Designing a nanobody against an Actinoallomurus Lrp/AsnC ligand binding domain

This site poses a problem of mixed charge. On the Lrp/AsnC ligand binding domain-containing protein from Actinoallomurus, arginines and acidic side chains lie close together across helices, strands and loops, with small nonpolar patches between them. A binder that covers these polar groups displaces their water and has to offer something in return. All structures and outcomes here are predictions from a structural model, plausible but not verified by measurement.

Target sequence: MATVSTKSDRTTVIEALVRIRMADQVPPEPFETWLRDRPAVRGVWSLSGDCDYEIRLTTASLDELTAELRALRHQGVEQTNTCLLLREIF

Starting nanobody: QVQLQESGGGVVGPGGSLRLACAFSGRITSNSVMAWFRQTPGEERDFVAAISLGGGGTSYGDFVEGRFTITRDNAKNTVNLQMNFLKPEDTADYYCAAAVDKYTYSGYDYWGQGTQVTVSS

Co-folded model of the target and the binder:
Amino acid sequence: MATVSTKSDRTTVIEALVRIRMADQVPPEPFETWLRDRPAVRGVWSLSGDCDYEIRLTTASLDELTAELRALRHQGVEQTNTCLLLREIF
Amino acid sequence: QVQLQESGGGVVGPGGSLRLACAFSGRITSNSVMAWFRQTPGEERDFVAAISLGGGGTSYGDFVEGRFTITRDNAKNTVNLQMNFLKPEDTADYYCAAAVDKYTYSGYDYWGQGTQVTVSS
């Protein structure tokens, strides 16, 4: 028996921004295609400077976030930096 | 707008297998994500697995350790969880959940009623 819920139900979300520098010679298009299909990836930006991408993750739990970060590390990334979004100020 | 119905729970001995199914209907698209969670009384809900309905990308909780597989059956509009090498620690209520549009997602929007899995030693 199925249950229909609204957003006001007790679902807690965790949002993270992950900045990534890719290892040398990793092709961008296969990686970007893979990102598009990840369950928790909500947005991806290409960056100038020392990092190649910023990725927004939204998950229902820390376990789900950890699973996505683990999957990301297998994709030829050299360095990642993960920040949790704590509150929206504006 | 979305209905989810779990099935396939039951009682099994350690090392056994079960296959859970979540039948879905309504506004589910290639932008949707479906997932399995589990919960034991008095504990927080554990993330088990998720699948993106576009290209089938999957994610699994650490405790799964390769024992469970989430898949989609396009012909039956179901998402299935194959559970192998079951342990007593896997005893829980298992819930199917859906996020209709992952790009406007702020949590899983819809939840099923759950199906009990009991692994008795």
């Amino acid at each position: 028996m199925a249950t229909v819920s609204t957003k006001s139900d007790r679902t807690t979300v965790i949002e993270a921004l992950v900045r990534i520098r890719m290892a040398d010679q990793v092709p961008p298009e296969p990686f970007e295609t893979w990102l598009r299909d990840r369950p928790a990836v909500r947005g991806v930006w290409s960056l100038s400077g020392d990092c190649d991408y910023e990725i927004r993750l939204t998950t229902a739990s820390l376990d789900e976030l950890t699973a996505e970060l683990r999957a990301l590390r297998h994709q030829g990334v050299e360095q990642t930096n993960t920040c949790l979004l704590l509150r929206e100020i504006f | 707008q979305v209905q989810l119905q779990e099935s396939g729970g039951g009682v099994v001995g350690p090392g056994g297998s079960l296959r859970l199914a979540c039948a879905f209907s309504g506004r589910i698209t290639s932008n949707s994500v479906m997932a399995w969670f589990r919960q034991t009384p008095g504990e927080e809900r554990d993330f088990v697995a998720a699948i993106s309905l576009g290209g089938g990308g999957t994610s699994y909780g650490d405790f799964v350790e390769g024992r469970f597989t989430i898949t989609r059956d396009n012909a039956k509009n179901t998402v299935n969880l194959q559970m192998n090498f079951l342990k007593p620690e896997d005893t829980a209520d298992y819930y199917c959940a859906a996020a209709v549009d992952k790009y406007t997602y702020s949590g899983y929007d819809y939840w099923g009623q759950g199906t009990q899995v009991t692994v008795s030693s």

Residues are numbered sequentially along each chain, without an antibody numbering scheme. Every substitution is made in the nanobody, and each trial is compared with the working design, the best one so far.

Trial 1. K102E reverses a charge in CDR3, where the lysine hydrogen-bonds to the backbone of target R36 and R38, and its own backbone bonds to target R42. In predicted binding, this is a large step backward from the working design. No reliable complex emerges. Backbone carbonyls welcome lysine's hydrogen-bond donor, which glutamate probably cannot replace. K102 stays.

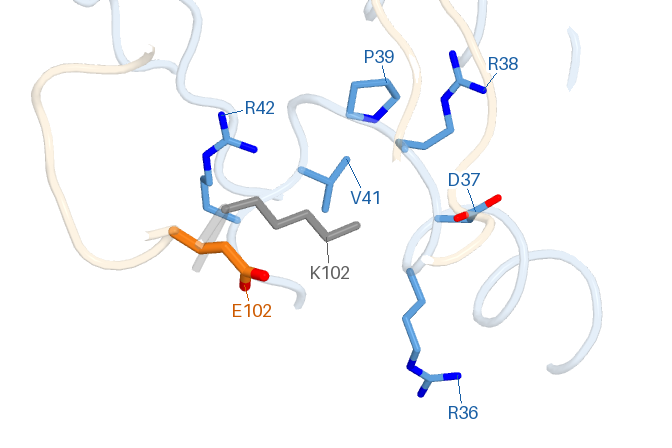
K102E laid onto the earlier design's pose near target R36, R38 and R42, with the old side chain gray, the new one orange and target residues blue. The close-ups each come from a single predicted structure, whose polar contacts are dashed; the text goes by what most predictions agree on, which may be fewer bonds.

Trial 2. S106A removes the hydroxyl from a CDR3 serine that only grazes target V13. The complex is predicted to form about as readily. Alanine brushes target V13 and R42, so the hydroxyl seems to contribute little at this stage. The working design keeps serine.

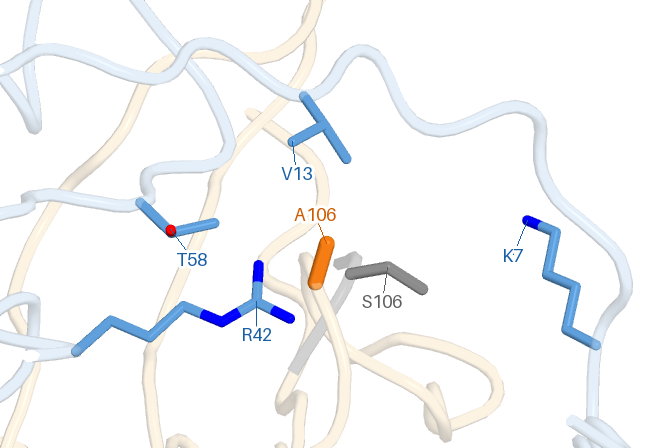
S106A with target V13 and R42.

Trial 3. Y108T shortens a CDR3 tyrosine that lies against target A60 and E64 and hydrogen-bonds to E64. The predicted effect is much weaker binding. The model finds no dependable placement for the nanobody. Threonine retains a hydroxyl, but presumably lacks the ring's reach and covering surface. Y108 is retained.

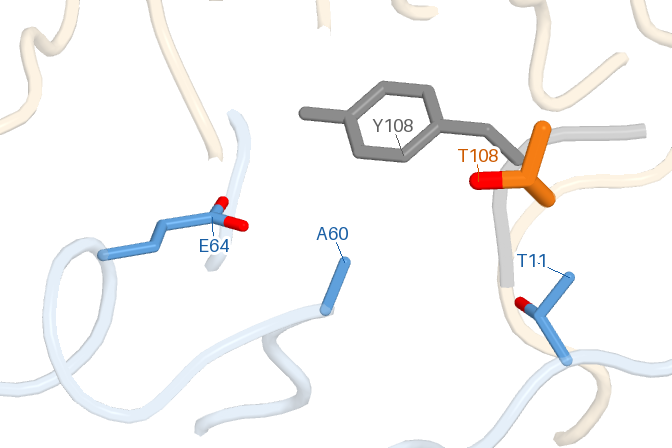
Y108T with target A60 and E64.

Trial 4. A50H enlarges a CDR2 alanine that rests on target P39. The modelled interaction benefits. Histidine keeps the proline contact, leans on target E64 and hydrogen-bonds to E64 and E68, while nanobody S59 gains a bond to target R38 and contact with A67. The imidazole appears to suit a spot where nonpolar surface borders carboxylates. A50H enters the working design.

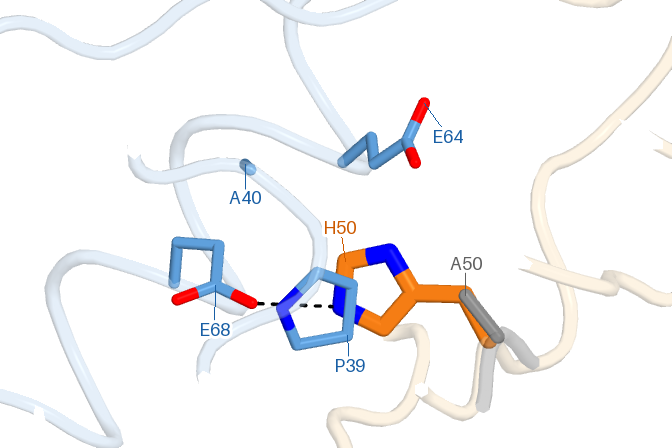
A50H with target P39, E64 and E68.

Trial 5. Y103R replaces a CDR3 tyrosine lying against target R42. In predicted binding, it is neither a gain nor a loss. Arginine finds no lasting partner. Nanobody K102 loses its bond to target R38 and L4 its bond to target S5, while S52 gains contact with target P39. The ring's contact seems dispensable, but with nothing gained, Y103 stays.

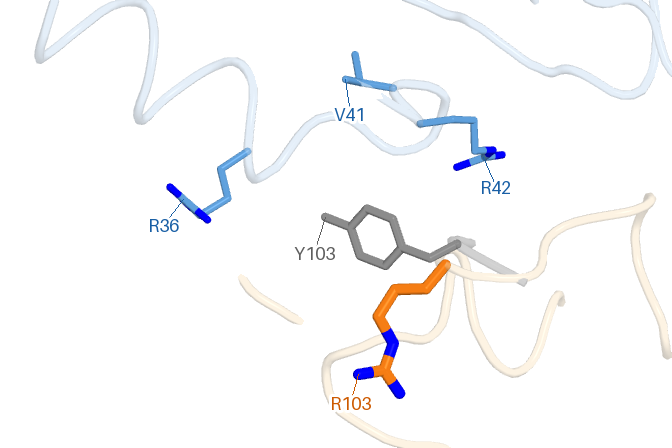
Y103R with target R36 and R42.

Trial 6. S59D puts a charge on a CDR2 serine that hydrogen-bonds to target R38 and E68 and touches A67. The complex is expected to form far less readily. No convincing arrangement is found. A hydroxyl can both donate and accept hydrogen bonds, whereas aspartate only accepts and probably repels E68. The substitution is dropped.

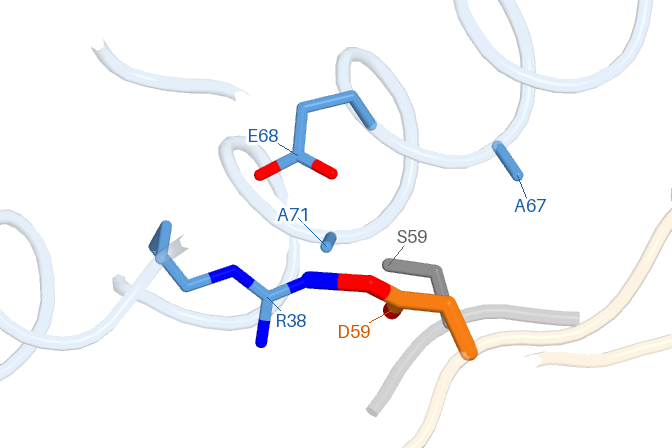
S59D with target R38, A67 and E68.

Trial 7. G55S and G107F come together. In CDR2, G55 bonds through its backbone to target D37; in CDR3, G107 skims target R10 and V13. The predicted effect is weaker binding. S55 touches and hydrogen-bonds to D37, and F107 settles against target T58 and T59. Nanobody S52 loses its packing with D37, while L4 meets target S5. These contacts do not explain the decline, and neither substitution can be blamed alone. Both glycines stay.

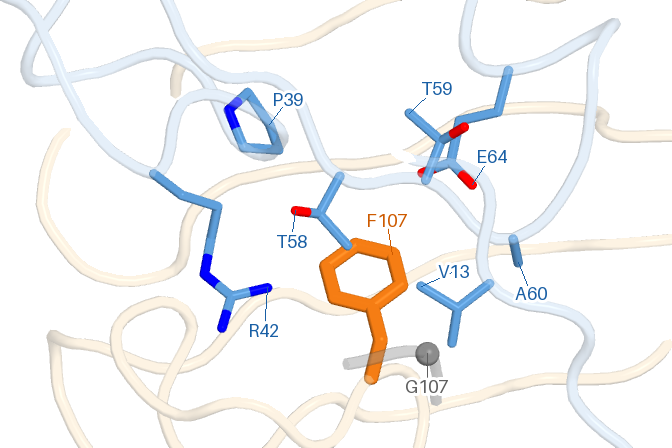
G107F with target V13, T58 and T59.

Trial 8. V33I lengthens a CDR1 valine that sits against target P39. The predicted interaction suffers. Isoleucine still meets the proline, but nanobody S52 trades its contacts with target D37 for P39, and K102 loses its bond to target R38. The extra bulk may nudge these neighbours out of register. V33 is kept.

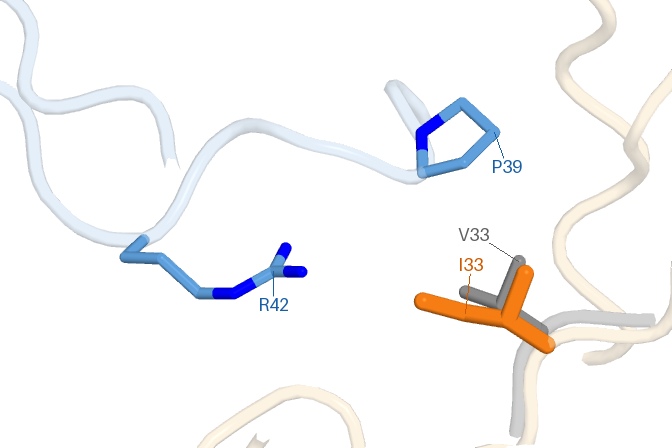
V33I with target P39 and R42.

Trial 9. K102E is tried again, now alongside H50, with the lysine still bonding to the backbone of target R36 and R38 and to R42. In predicted binding, it is again a large step backward. The nanobody has no trustworthy placement, suggesting that the histidine's new bonds cannot make up for the charge reversal. Lysine remains.

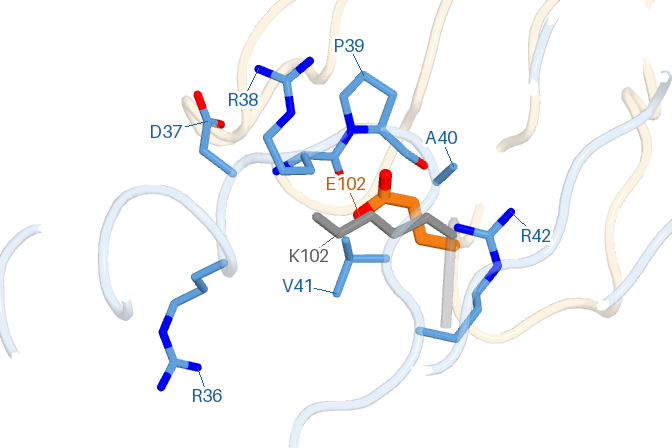
K102E laid onto the earlier design's pose near target R36, R38 and R42.

Trial 10. S52G strips the side chain from a CDR2 serine that touches and hydrogen-bonds to target D37. The modelled complex forms less readily. Glycine merely brushes target P39, and although nanobody K102 gains contact with that proline, G55 and G57 lose their backbone bonds to D37. The serine probably helps organize the loop around the aspartate, and it stays.

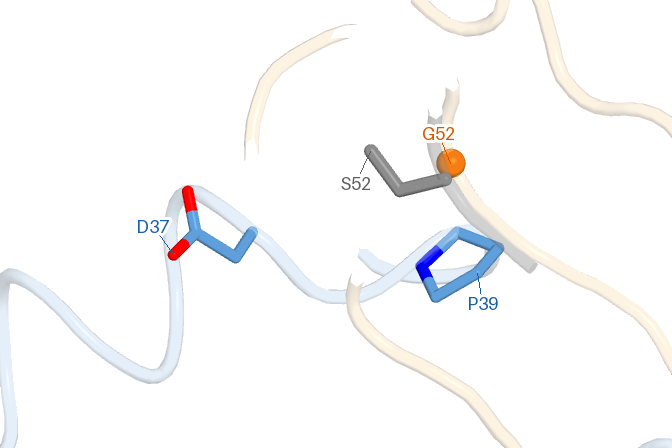
S52G with target D37 and P39.

Trial 11. G54H and Y108R are made together. CDR2 G54 lightly touches target D37, while Y108 covers target A60 and bonds to E64. The expected effect is much weaker binding. No credible complex results. Losing the tyrosine could be enough, as trial 3 suggests, but the histidine's share is unknown. Neither is carried forward.

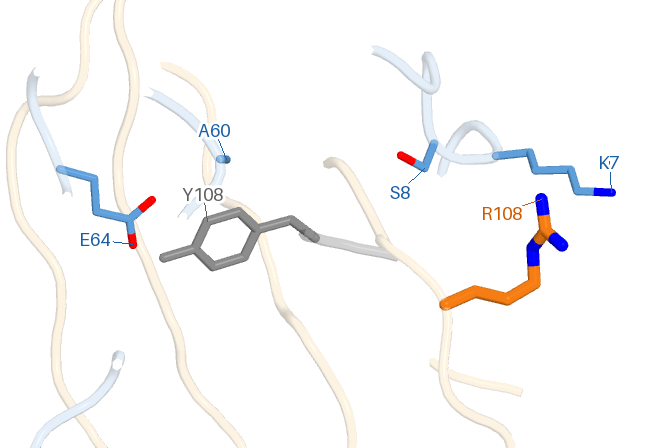
Y108R laid onto the earlier design's pose near target A60 and E64.

Trial 12. D109W replaces a CDR3 aspartate in glancing contact with target T6, K7 and S8. The predicted interaction suffers badly. The model cannot place the variant with confidence. Such faint contacts hardly explain this; the indole may crowd the interface, or the aspartate may support the shape of CDR3. D109 is retained.

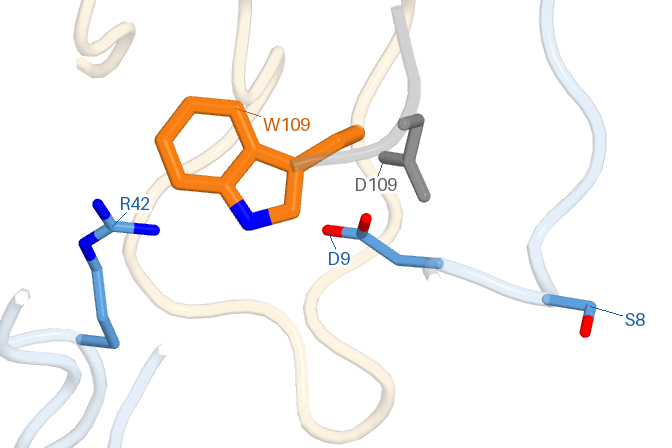
D109W with target S8, D9 and R42.

Trial 13. Y105F removes the hydroxyl from a CDR3 tyrosine that by now only grazes target R42. In predicted binding, it is an improvement over the working design. Phenylalanine nestles against target V13, T58, T59 and A60. Nanobody S52 gains contact with target P39, while L4 and Q5 release target S5 and T3. With no hydroxyl to keep solvated, the ring can probably settle more easily on this modestly nonpolar patch. Y105F is adopted.

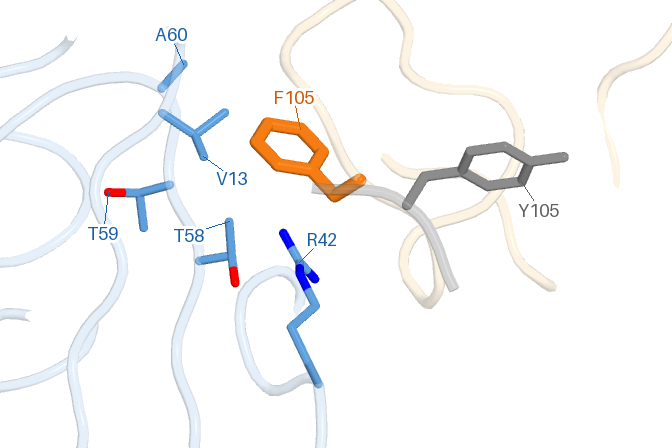
Y105F with target V13, T58, T59 and A60.

Trial 14. G55H adds a ring to a CDR2 glycine now in only faint contact with target D37. The complex is predicted to form about as readily. Histidine lies against D37 and bonds to it through its backbone, and nanobody S52 and G56 regain their bonds to it. The position evidently has room, though it is unclear why these contacts bring no gain. Glycine stays.

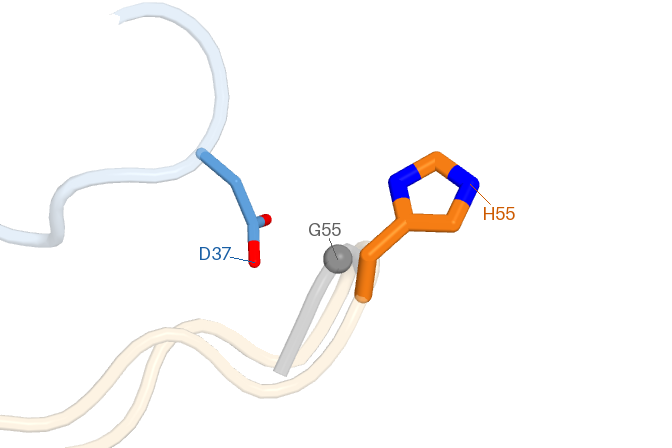
G55H with target D37.

Trial 15. G57S is paired with A99R. CDR2 G57 skims target D37, R38 and P39, and CDR3 A99 has no regular partner. The predicted effect is stronger binding. The nanobody shifts its position: S57 bonds to D37 through backbone and side chain and touches R38, while R99 lies along target T58 and bonds to its backbone. Nanobody F37 reaches target A60, and S52 returns from P39 to D37, although H50 packs less with target E68 and F105 leaves target T58. Either new donor could be responsible, and both join the working design.

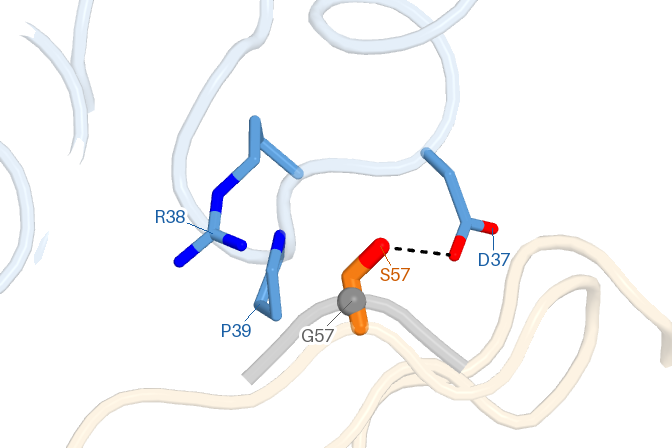
G57S with target D37, R38 and P39.

Trial 16. H50V replaces the CDR2 histidine that touches target P39 and E64 and bonds to E64 and E68. The modelled interaction suffers. Valine keeps only the proline contact, the nanobody shifts, and its S59 parts from target A67. Like the original alanine, valine offers the glutamates no hydrogen bond, which probably explains why histidine is preferred. H50 stays.

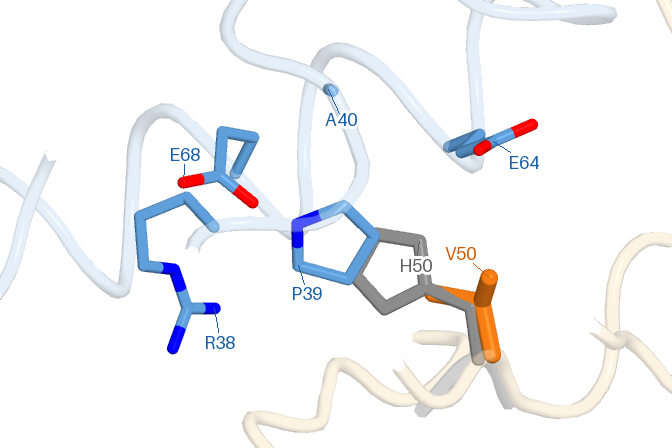
H50V with target P39, E64 and E68.

The best design overall comes from trial 15 and carries A50H, G57S, A99R and Y105F. It has a confidently modelled interface and is predicted to bind far better than the starting nanobody.

Final nanobody: QVQLQESGGGVVGPGGSLRLACAFSGRITSNSVMAWFRQTPGEERDFVAHISLGGGSTSYGDFVEGRFTITRDNAKNTVNLQMNFLKPEDTADYYCAARVDKYTFSGYDYWGQGTQVTVSS

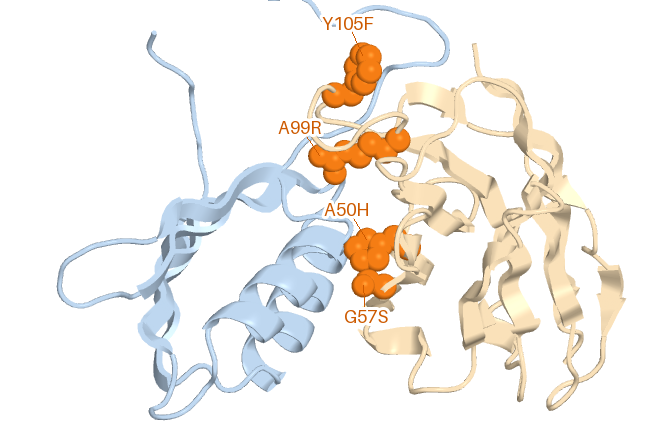
The whole final complex, with the target pale blue, the nanobody pale orange and side chains that differ from the start as orange spheres.

For this target, the predictions favor well-placed hydrogen-bond donors. Nanobody K102 serves the backbone of target R36 and R38, H50 serves target E64 and E68, and Y108 covers target A60 while bonding to E64. Small hydroxyl side chains suit CDR2, with S52 at target D37 and S59 at target R38. S57 and R99 are favored as a pair. Valine fits position 33 beside target P39, and phenylalanine beats tyrosine at 105, though its contacts do not persist in the final model. Framework F47, Y60 and D62 meet the target helix from D63 to R70, but were never varied.

The predictions argue against acidic side chains at nanobody positions 59 and 102, extra bulk at 33, tryptophan at 109, and giving up S52, Y108 or the polar ring at 50. Histidine at 55, arginine at 103 and alanine at 106 are each tolerated, without a predicted gain.